Biochemist: A leucine sits among charged side chains on a helical face of our target, an HTH marR-type domain-containing protein from Pseudomonadota.

The target sequence is: MTTEETPLAPALKRTDRSLPIALLRARETLMIPVREMLLQSRITEQKYRVLRVVEESGPIEQTRIAQKACLHQPSLTRIMHALDRDGFLVRTTNEHDKRQTIAVITDAGRQLILEHTALSEDLFLRLENQFGTEKMDTLLDLLDELQQVQL

The starting minibinder, 68 residues long, is: MTDAEAHEGVRAVAMQAIAAMRSGKKSAFEAAQRELRRQLASGLYSRYYRHLLEDILRIVEGGLRRMQ

Modelled complex:
Amino acid sequence: MTTEETPLAPALKRTDRSLPIALLRARETLMIPVREMLLQSRITEQKYRVLRVVEESGPIEQTRIAQKACLHQPSLTRIMHALDRDGFLVRTTNEHDKRQTIAVITDAGRQLILEHTALSEDLFLRLENQFGTEKMDTLLDLLDELQQVQL
Amino acid sequence: MTDAEAHEGVRAVAMQAIAAMRSGKKSAFEAAQRELRRQLASGLYSRYYRHLLEDILRIVEGGLRRMQ
Repeated sequence: MTTEETPLAPALKRTDRSLPIALLRARETLMIPVREMLLQSRITEQKYRVLRVVEESGPIEQTRIAQKACLHQPSLTRIMHALDRDGFLVRTTNEHDKRQTIAVITDAGRQLILEHTALSEDLFLRLENQFGTEKMDTLLDLLDELQQVQL
Repeated sequence: MTDAEAHEGVRAVAMQAIAAMRSGKKSAFEAAQRELRRQLASGLYSRYYRHLLEDILRIVEGGLRRMQ
């Protein structure tokens, strides 16, 4: 029983009607073909998410990346080290707070984002054809609204 | 615009931007910028594909700024 539902007669809510589980299942359905596509890529999905966050944000403090990329800190630490080592971003110390590390994307990182975008287009064409453009737009709007809910 | 046309449009401009970055030529970045702006101004793309084009444009324009 979830904390969000109280039926008239107590019963376990089906897992396909549990919002957290439904979101997890939908993500995994999409990620199967994404992972297959990434076998041809130089970058993992988690590394791609981090690069996208850094490129989108501009210079960003490292501890803020974990939340934006939906990663826990130990995974982020390993990913940041690998991306820095491989030249896709650089890290510098904040001049005004030496405890802060600022991440900045490099041209190599930008090129990798573009390569990933070009590679993924067939997948997203198939998704939009099957699901529908209007449904896709509606779903994305609803997911954004869901994130604004303050519980 | 059909989804197939949108797909080809996004792929084509992404590959053009990659080619510009590999060349390092300002003129190639400027050509990619012009094409991206034209595609975005067309109004033919769904919101999903438009965001992809905007991401590519941001990268191209950043490259031009760094060439100043």

What kind of evidence do we have?

Structural biologist: Every structure and binding outcome here is a computational estimate, and none has been measured. That leucine is target L114, and the binder faces it with helices 1 and 3. Each design makes one swap in the parent, meaning the best design so far.

Biochemist: Does R58Y retain, exceed or fall short of the parent's binding?

Structural biologist: It is predicted to fall far short. Binder R58, on helix 3, forms a salt bridge with target E55 and rests against E56, although it also lies near the target's positive R52. Tyrosine leaves no reliable binding arrangement, perhaps because that acidic pair needs a positive partner.

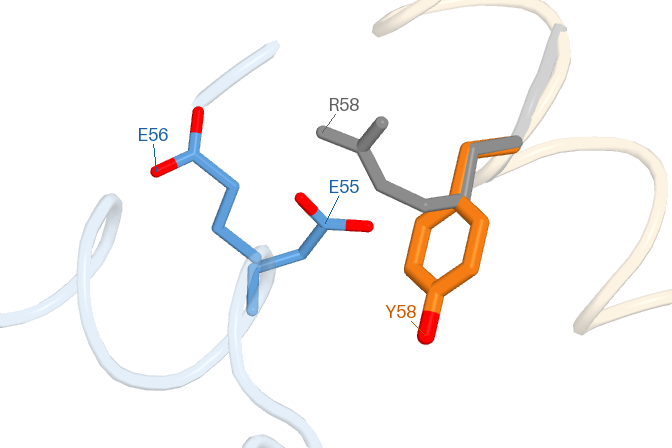
R58Y overlaid on the parent's pose near target E55 and E56, with the old side chain gray, the new one orange and target residues blue. Throughout, dashed lines are the polar contacts of just the one model drawn; the discussion ignores those that don't recur across predictions.

Biochemist: We are deciding which designs to keep, so should R11L bind worse than the parent?

Structural biologist: Yes, far worse in the prediction. Binder R11, on helix 1, hydrogen-bonds to the backbone of target A118. A leucine side chain cannot donate that bond, which may be why the binder's placement becomes uncertain.

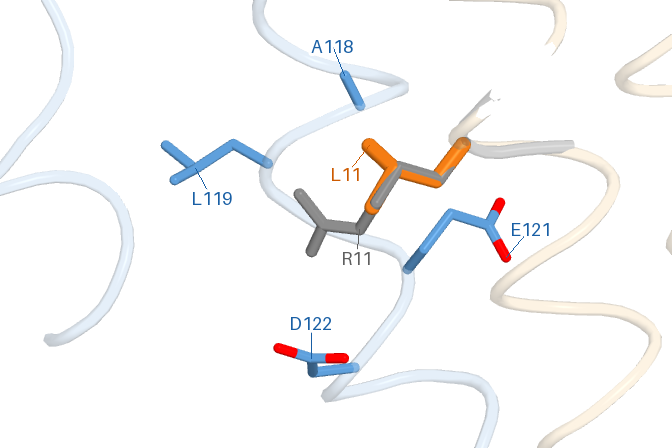
R11L overlaid on the parent's pose, beside target A118, L119, E121 and D122.

Biochemist: I'm worried I59E might wreck binding. Should I be?

Structural biologist: Yes, binding is predicted to worsen sharply. Binder I59, on helix 3, nestles among target E55, R110, I113 and L114. Glutamate yields no convincing complex, plausibly because it brings a charge against hydrophobic side chains and an acid next to E55.

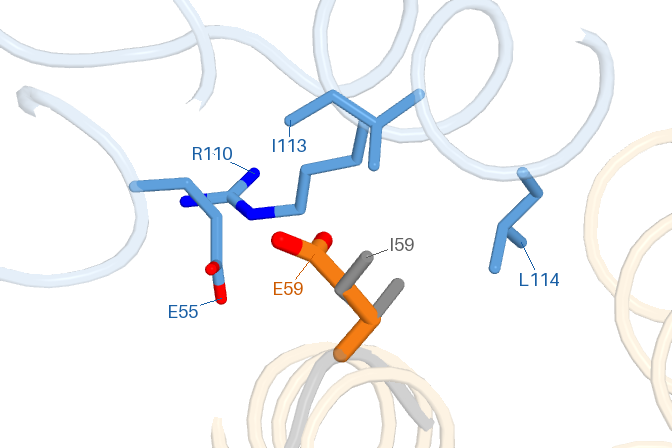
I59E overlaid on the parent's pose, among target E55, R110, I113 and L114.

Biochemist: What does R58M do to the strength of the complex?

Structural biologist: It weakens it in the model, though less than tyrosine does. Methionine keeps much of arginine's length and flexibility but cannot form the salt bridge to target E55. That reading is an inference, since the new arrangement is uncertain.

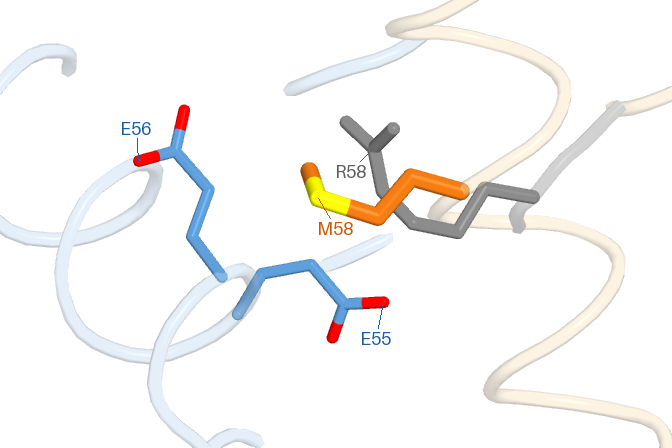
R58M beside target E55 and E56.

Biochemist: Does R58V match, beat or trail the parent?

Structural biologist: It is predicted to trail by a wide margin, with no dependable pose. Short, branched valine offers neither reach nor charge toward target E55. All three neutral replacements lose ground, suggesting that arginine's salt bridge outweighs any repulsion from target R52.

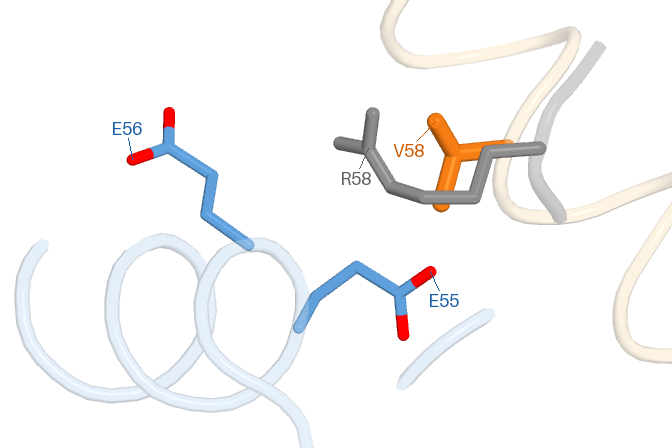
R58V with target E55 and E56.

Biochemist: Should we expect M21F to bind worse than the parent?

Structural biologist: No, it is expected to bind far better, and it becomes the parent. Methionine at this helix 1 position lies against target D107, R110 and Q111. Phenylalanine keeps those neighbours and also reaches L114, so its broad ring probably fills the patch more fully.

Elsewhere, binder H7 gains a hydrogen bond to target E121, and binder R66 settles against target D107. Binder D3, V10 and Y48 lose their packing on target L125, E121 and F124, respectively.

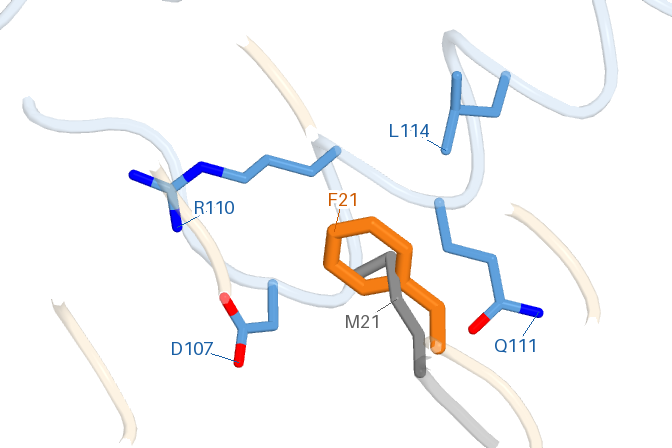
M21F among target D107, R110, Q111 and L114.

Biochemist: Should I worry about G63A?

Structural biologist: Yes, predicted binding drops steeply. Binder G63, on helix 3, only grazes target D107 and R110, and alanine makes no lasting contact. Binder R66 loses its packing on target D107, while binder V10 regains target E121. The methyl group may hinder a close approach, but these small changes hardly explain so large a loss.

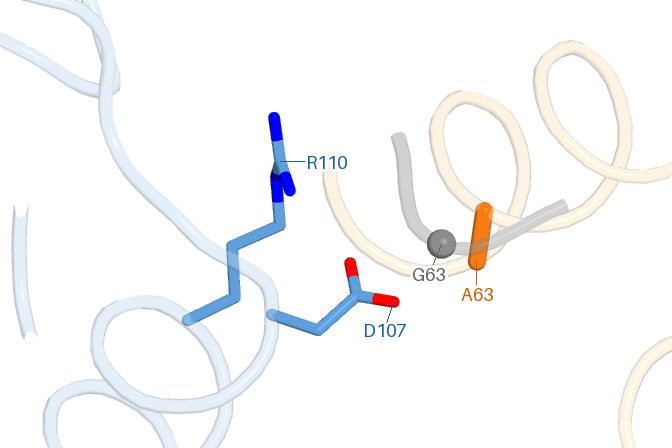
G63A near target D107 and R110.

Biochemist: How does H7Y affect the strength of the complex?

Structural biologist: It is predicted to weaken it. Binder H7, on helix 1, hydrogen-bonds to both the backbone and side chain of target E121. Tyrosine lies against target E121, D122 and L125 but makes neither bond, so its packing apparently cannot replace histidine's polar contacts.

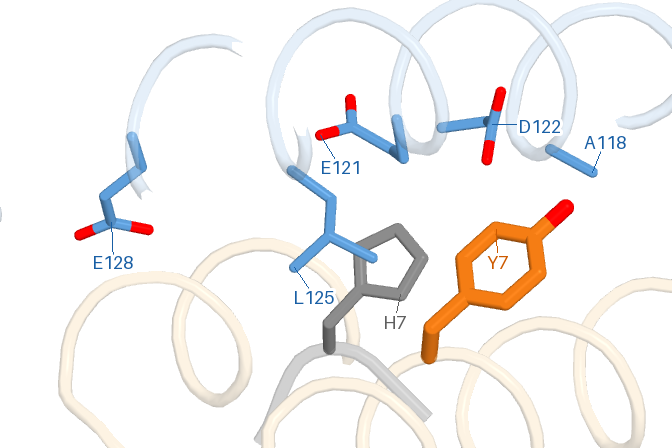
H7Y with target A118, E121, D122, L125 and E128.

Biochemist: Does G63E keep, surpass or fall below the parent's binding?

Structural biologist: It falls far below in the prediction, and the binder finds no trustworthy placement. Glutamate would add bulk and negative charge where glycine brushes target D107 and R110. Since neutral alanine also fares badly, limited room seems a better explanation than charge alone.

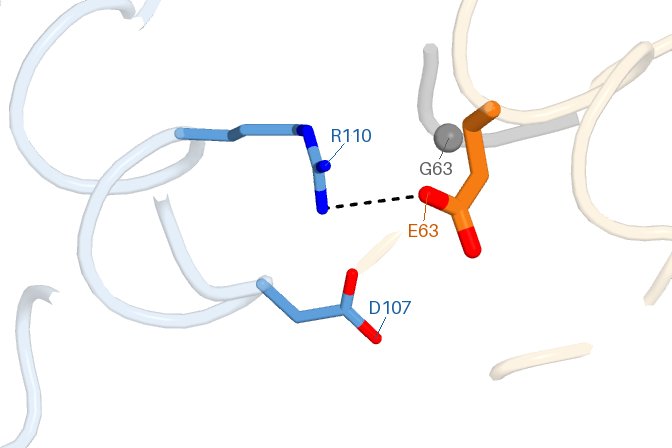
G63E beside target D107 and R110.

Biochemist: In choosing what to keep, should we expect F21D to bind worse?

Structural biologist: Yes, the model puts it far below the parent, without a credible pose. Aspartate removes the ring that covers target D107, R110, Q111 and L114. It probably sacrifices that packing while placing a negative charge near D107.

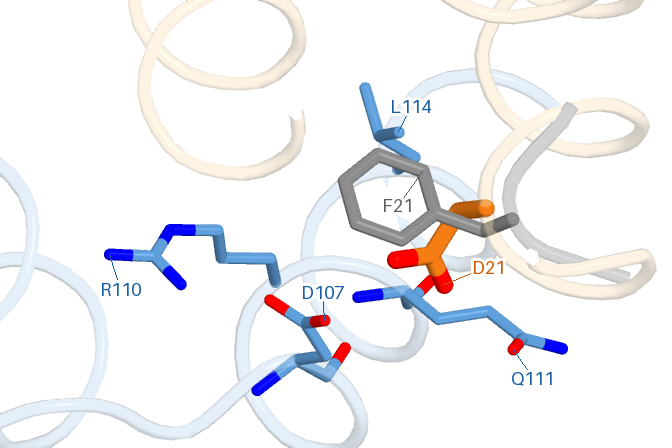
F21D overlaid on the parent's pose, among target D107, R110, Q111 and L114.

Biochemist: Is there reason to fear that I59Y spoils binding?

Structural biologist: Yes, binding is predicted to be much worse. Isoleucine fits between target E55, R110, I113 and L114, whereas tyrosine gives no well-defined complex. Its long, rigid ring may simply be the wrong shape for that space.

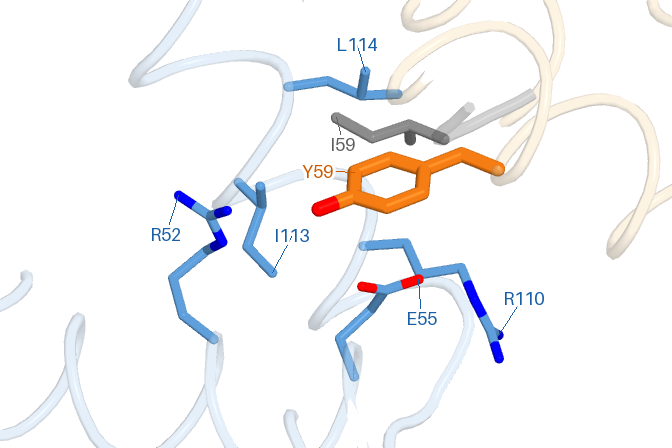
I59Y among target R52, E55, R110, I113 and L114.

Biochemist: What does I59T do to the complex?

Structural biologist: It greatly weakens the modelled binding and leaves the pose unresolved. Threonine branches like isoleucine but is smaller and polar, so it would cover target I113 and L114 less well. Together, the swaps here suggest that both shape and hydrophobicity matter.

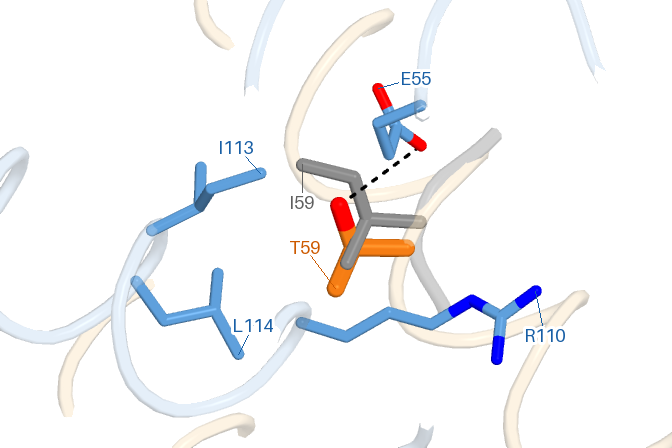
I59T with target E55, R110, I113 and L114.

Biochemist: Does A14L retain, exceed or fall short of the parent's binding?

Structural biologist: It is predicted to exceed it, and joins M21F in the new parent. Binder A14, on helix 1, has no persistent contact in the outgoing parent, while leucine reaches target L114, T117 and A118, probably filling a gap. Binder Y48 and L52 also come to rest against target E121, with Y48 gaining a hydrogen bond to it as binder H7 loses one.

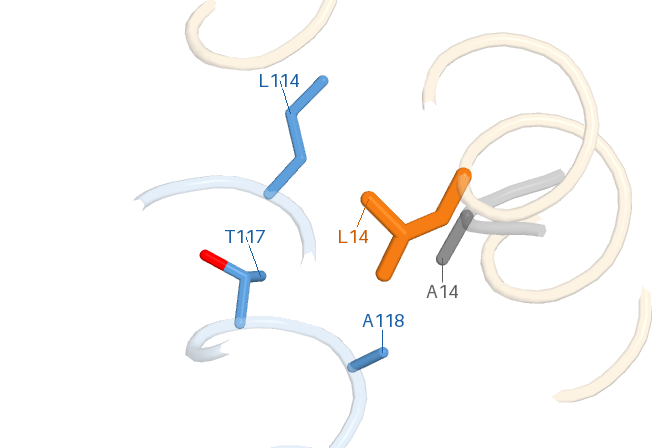
A14L beside target L114, T117 and A118.

Biochemist: Should Y48K bind worse than this parent?

Structural biologist: No, predicted binding is about the same, so the parent stays. Binder Y48, on helix 3, touches and hydrogen-bonds to target E121. Lysine instead forms a salt bridge with target E128, apparently an even trade.

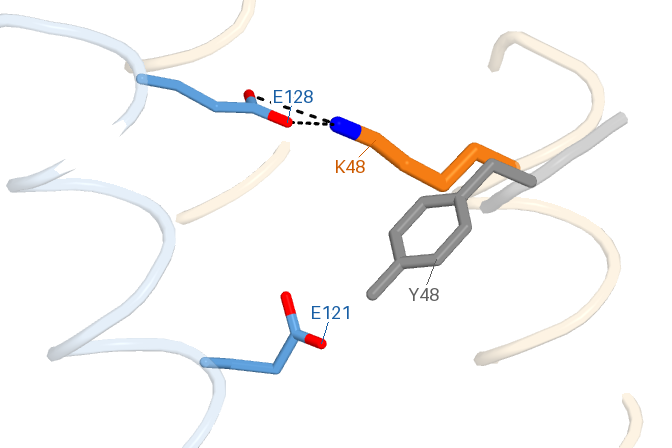
Y48K near target E121 and E128.

Biochemist: I'm uneasy that Y48H might harm binding. Should I be?

Structural biologist: No, it seems to leave predicted binding alone, and tyrosine is kept. Histidine preserves the hydrogen bond to target E121 and leans on target F124 instead of packing against the glutamate. This position appears to accept several side chains that can partner an acid.

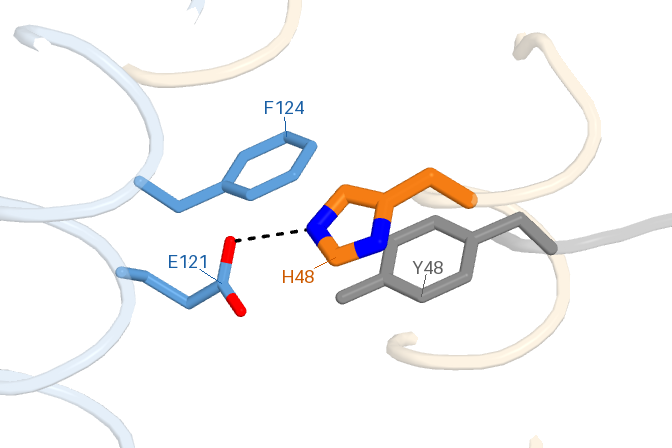
Y48H with target E121 and F124.

Biochemist: What does L52R do to the strength of the complex?

Structural biologist: It strengthens it in the prediction and is carried forward with M21F and A14L. Binder L52, on helix 3, merely rests against target E121. Arginine forms salt bridges with both E121 and E128 and lies along target F124, so it seems to suit acids flanking an aromatic ring.

Binder Y48 gives up its contacts with target E121, while binder L14 now touches that residue. Binder H7 gains a hydrogen bond to target E128, and binder R47 packs against target D137.

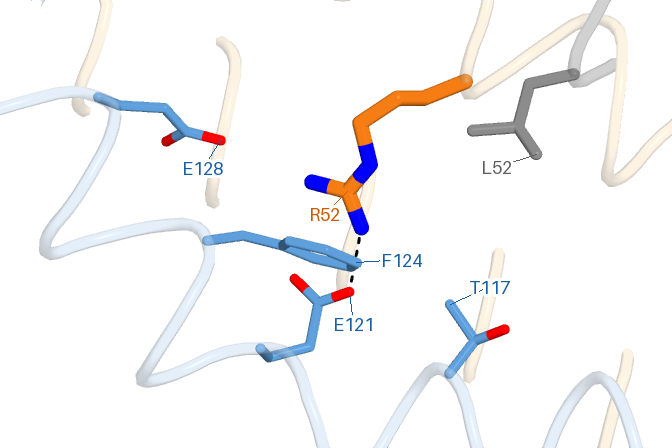
L52R among target T117, E121, F124 and E128.

Biochemist: Does I18E equal, outdo or trail the parent?

Structural biologist: It is predicted to trail it. Binder I18, on helix 1, contacts target L114 and E115, and glutamate keeps only L114. The salt bridge from binder R22 to target E115 also disappears. Repulsion between the new acid and E115 is a plausible cause.

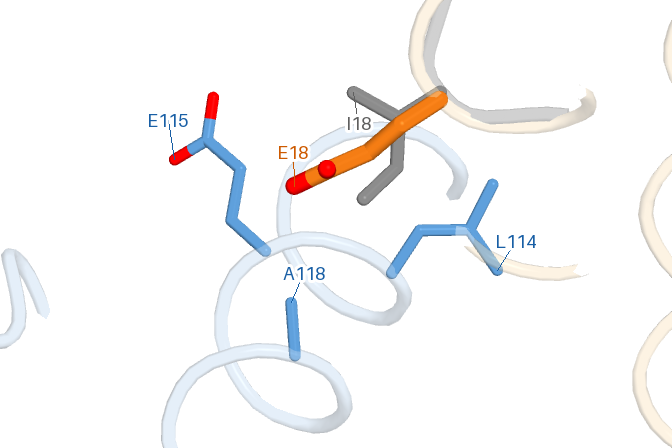
I18E beside target L114, E115 and A118.

Biochemist: Would you expect A17V to bind worse than the parent?

Structural biologist: Yes, far worse by the prediction. Binder A17, on helix 1, only skims target L114; valine skims A118 instead, and the whole binder shifts. Binder L14 loses target L114, and binder H7 trades target E121 and E128 for N129. Binder V10 and R11 move against target L125. The extra bulk may keep the helix from seating as before.

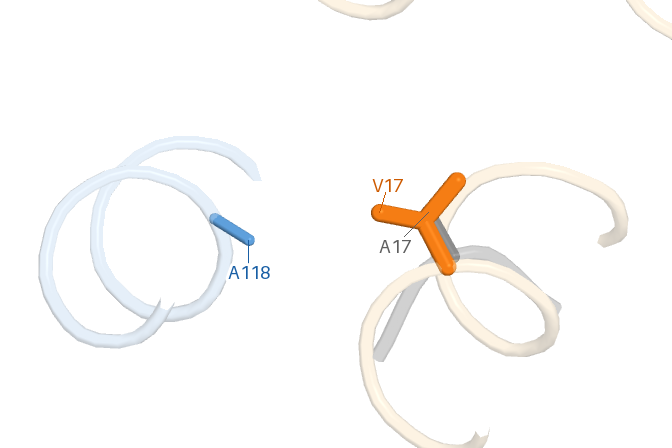
A17V near target A118, with the parent binder overlaid on the new pose.

Biochemist: Which design is best overall?

Structural biologist: A14L/M21F/L52R, which is predicted to bind far better than the start and has a confidently modelled interface.

Its sequence is: MTDAEAHEGVRAVLMQAIAAFRSGKKSAFEAAQRELRRQLASGLYSRYYRHRLEDILRIVEGGLRRMQ

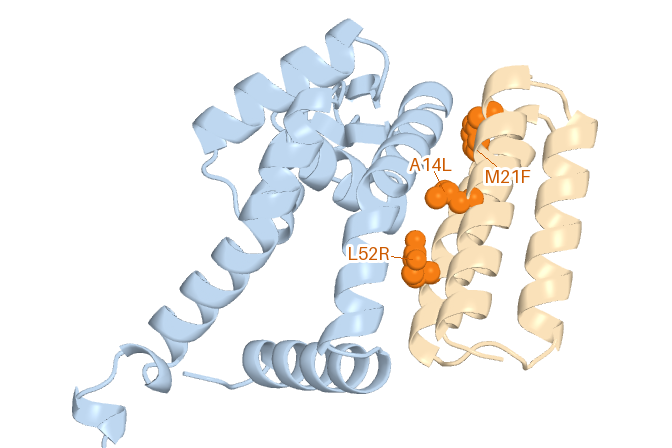
The whole final complex, with the target pale blue, the binder pale orange and the A14L/M21F/L52R side chains as orange spheres.

Biochemist: So what does this target want from a binder?

Structural biologist: The predictions favor a hydrophobic cluster around target L114, made by binder L14, I18, F21 and I59. Leucine does better than alanine at 14, and phenylalanine much better than methionine at 21, while isoleucine at 59 far outdoes the acidic, aromatic and small polar alternatives.

Around that cluster, they favor positive charges and hydrogen-bond donors facing the target's acids. Binder R52 pairs with target E121 and E128, and binder R58 with target E55. Histidine at binder position 7 and arginine at 11 are each preferred to the one alternative tried, whereas 48 accepts tyrosine, lysine or histidine. Further salt bridges join binder R22 to target E115, binder R47 to target D137 and D141, binder D55 to target R52, and binder R66 to target D107, though no swap tests those positions.

The predictions disfavor acids at binder positions 18, 21 and 59, neutral replacements for R58, and added bulk at A17 or G63. Those two small residues scarcely meet the target, yet even a modest enlargement of either costs much of the predicted binding.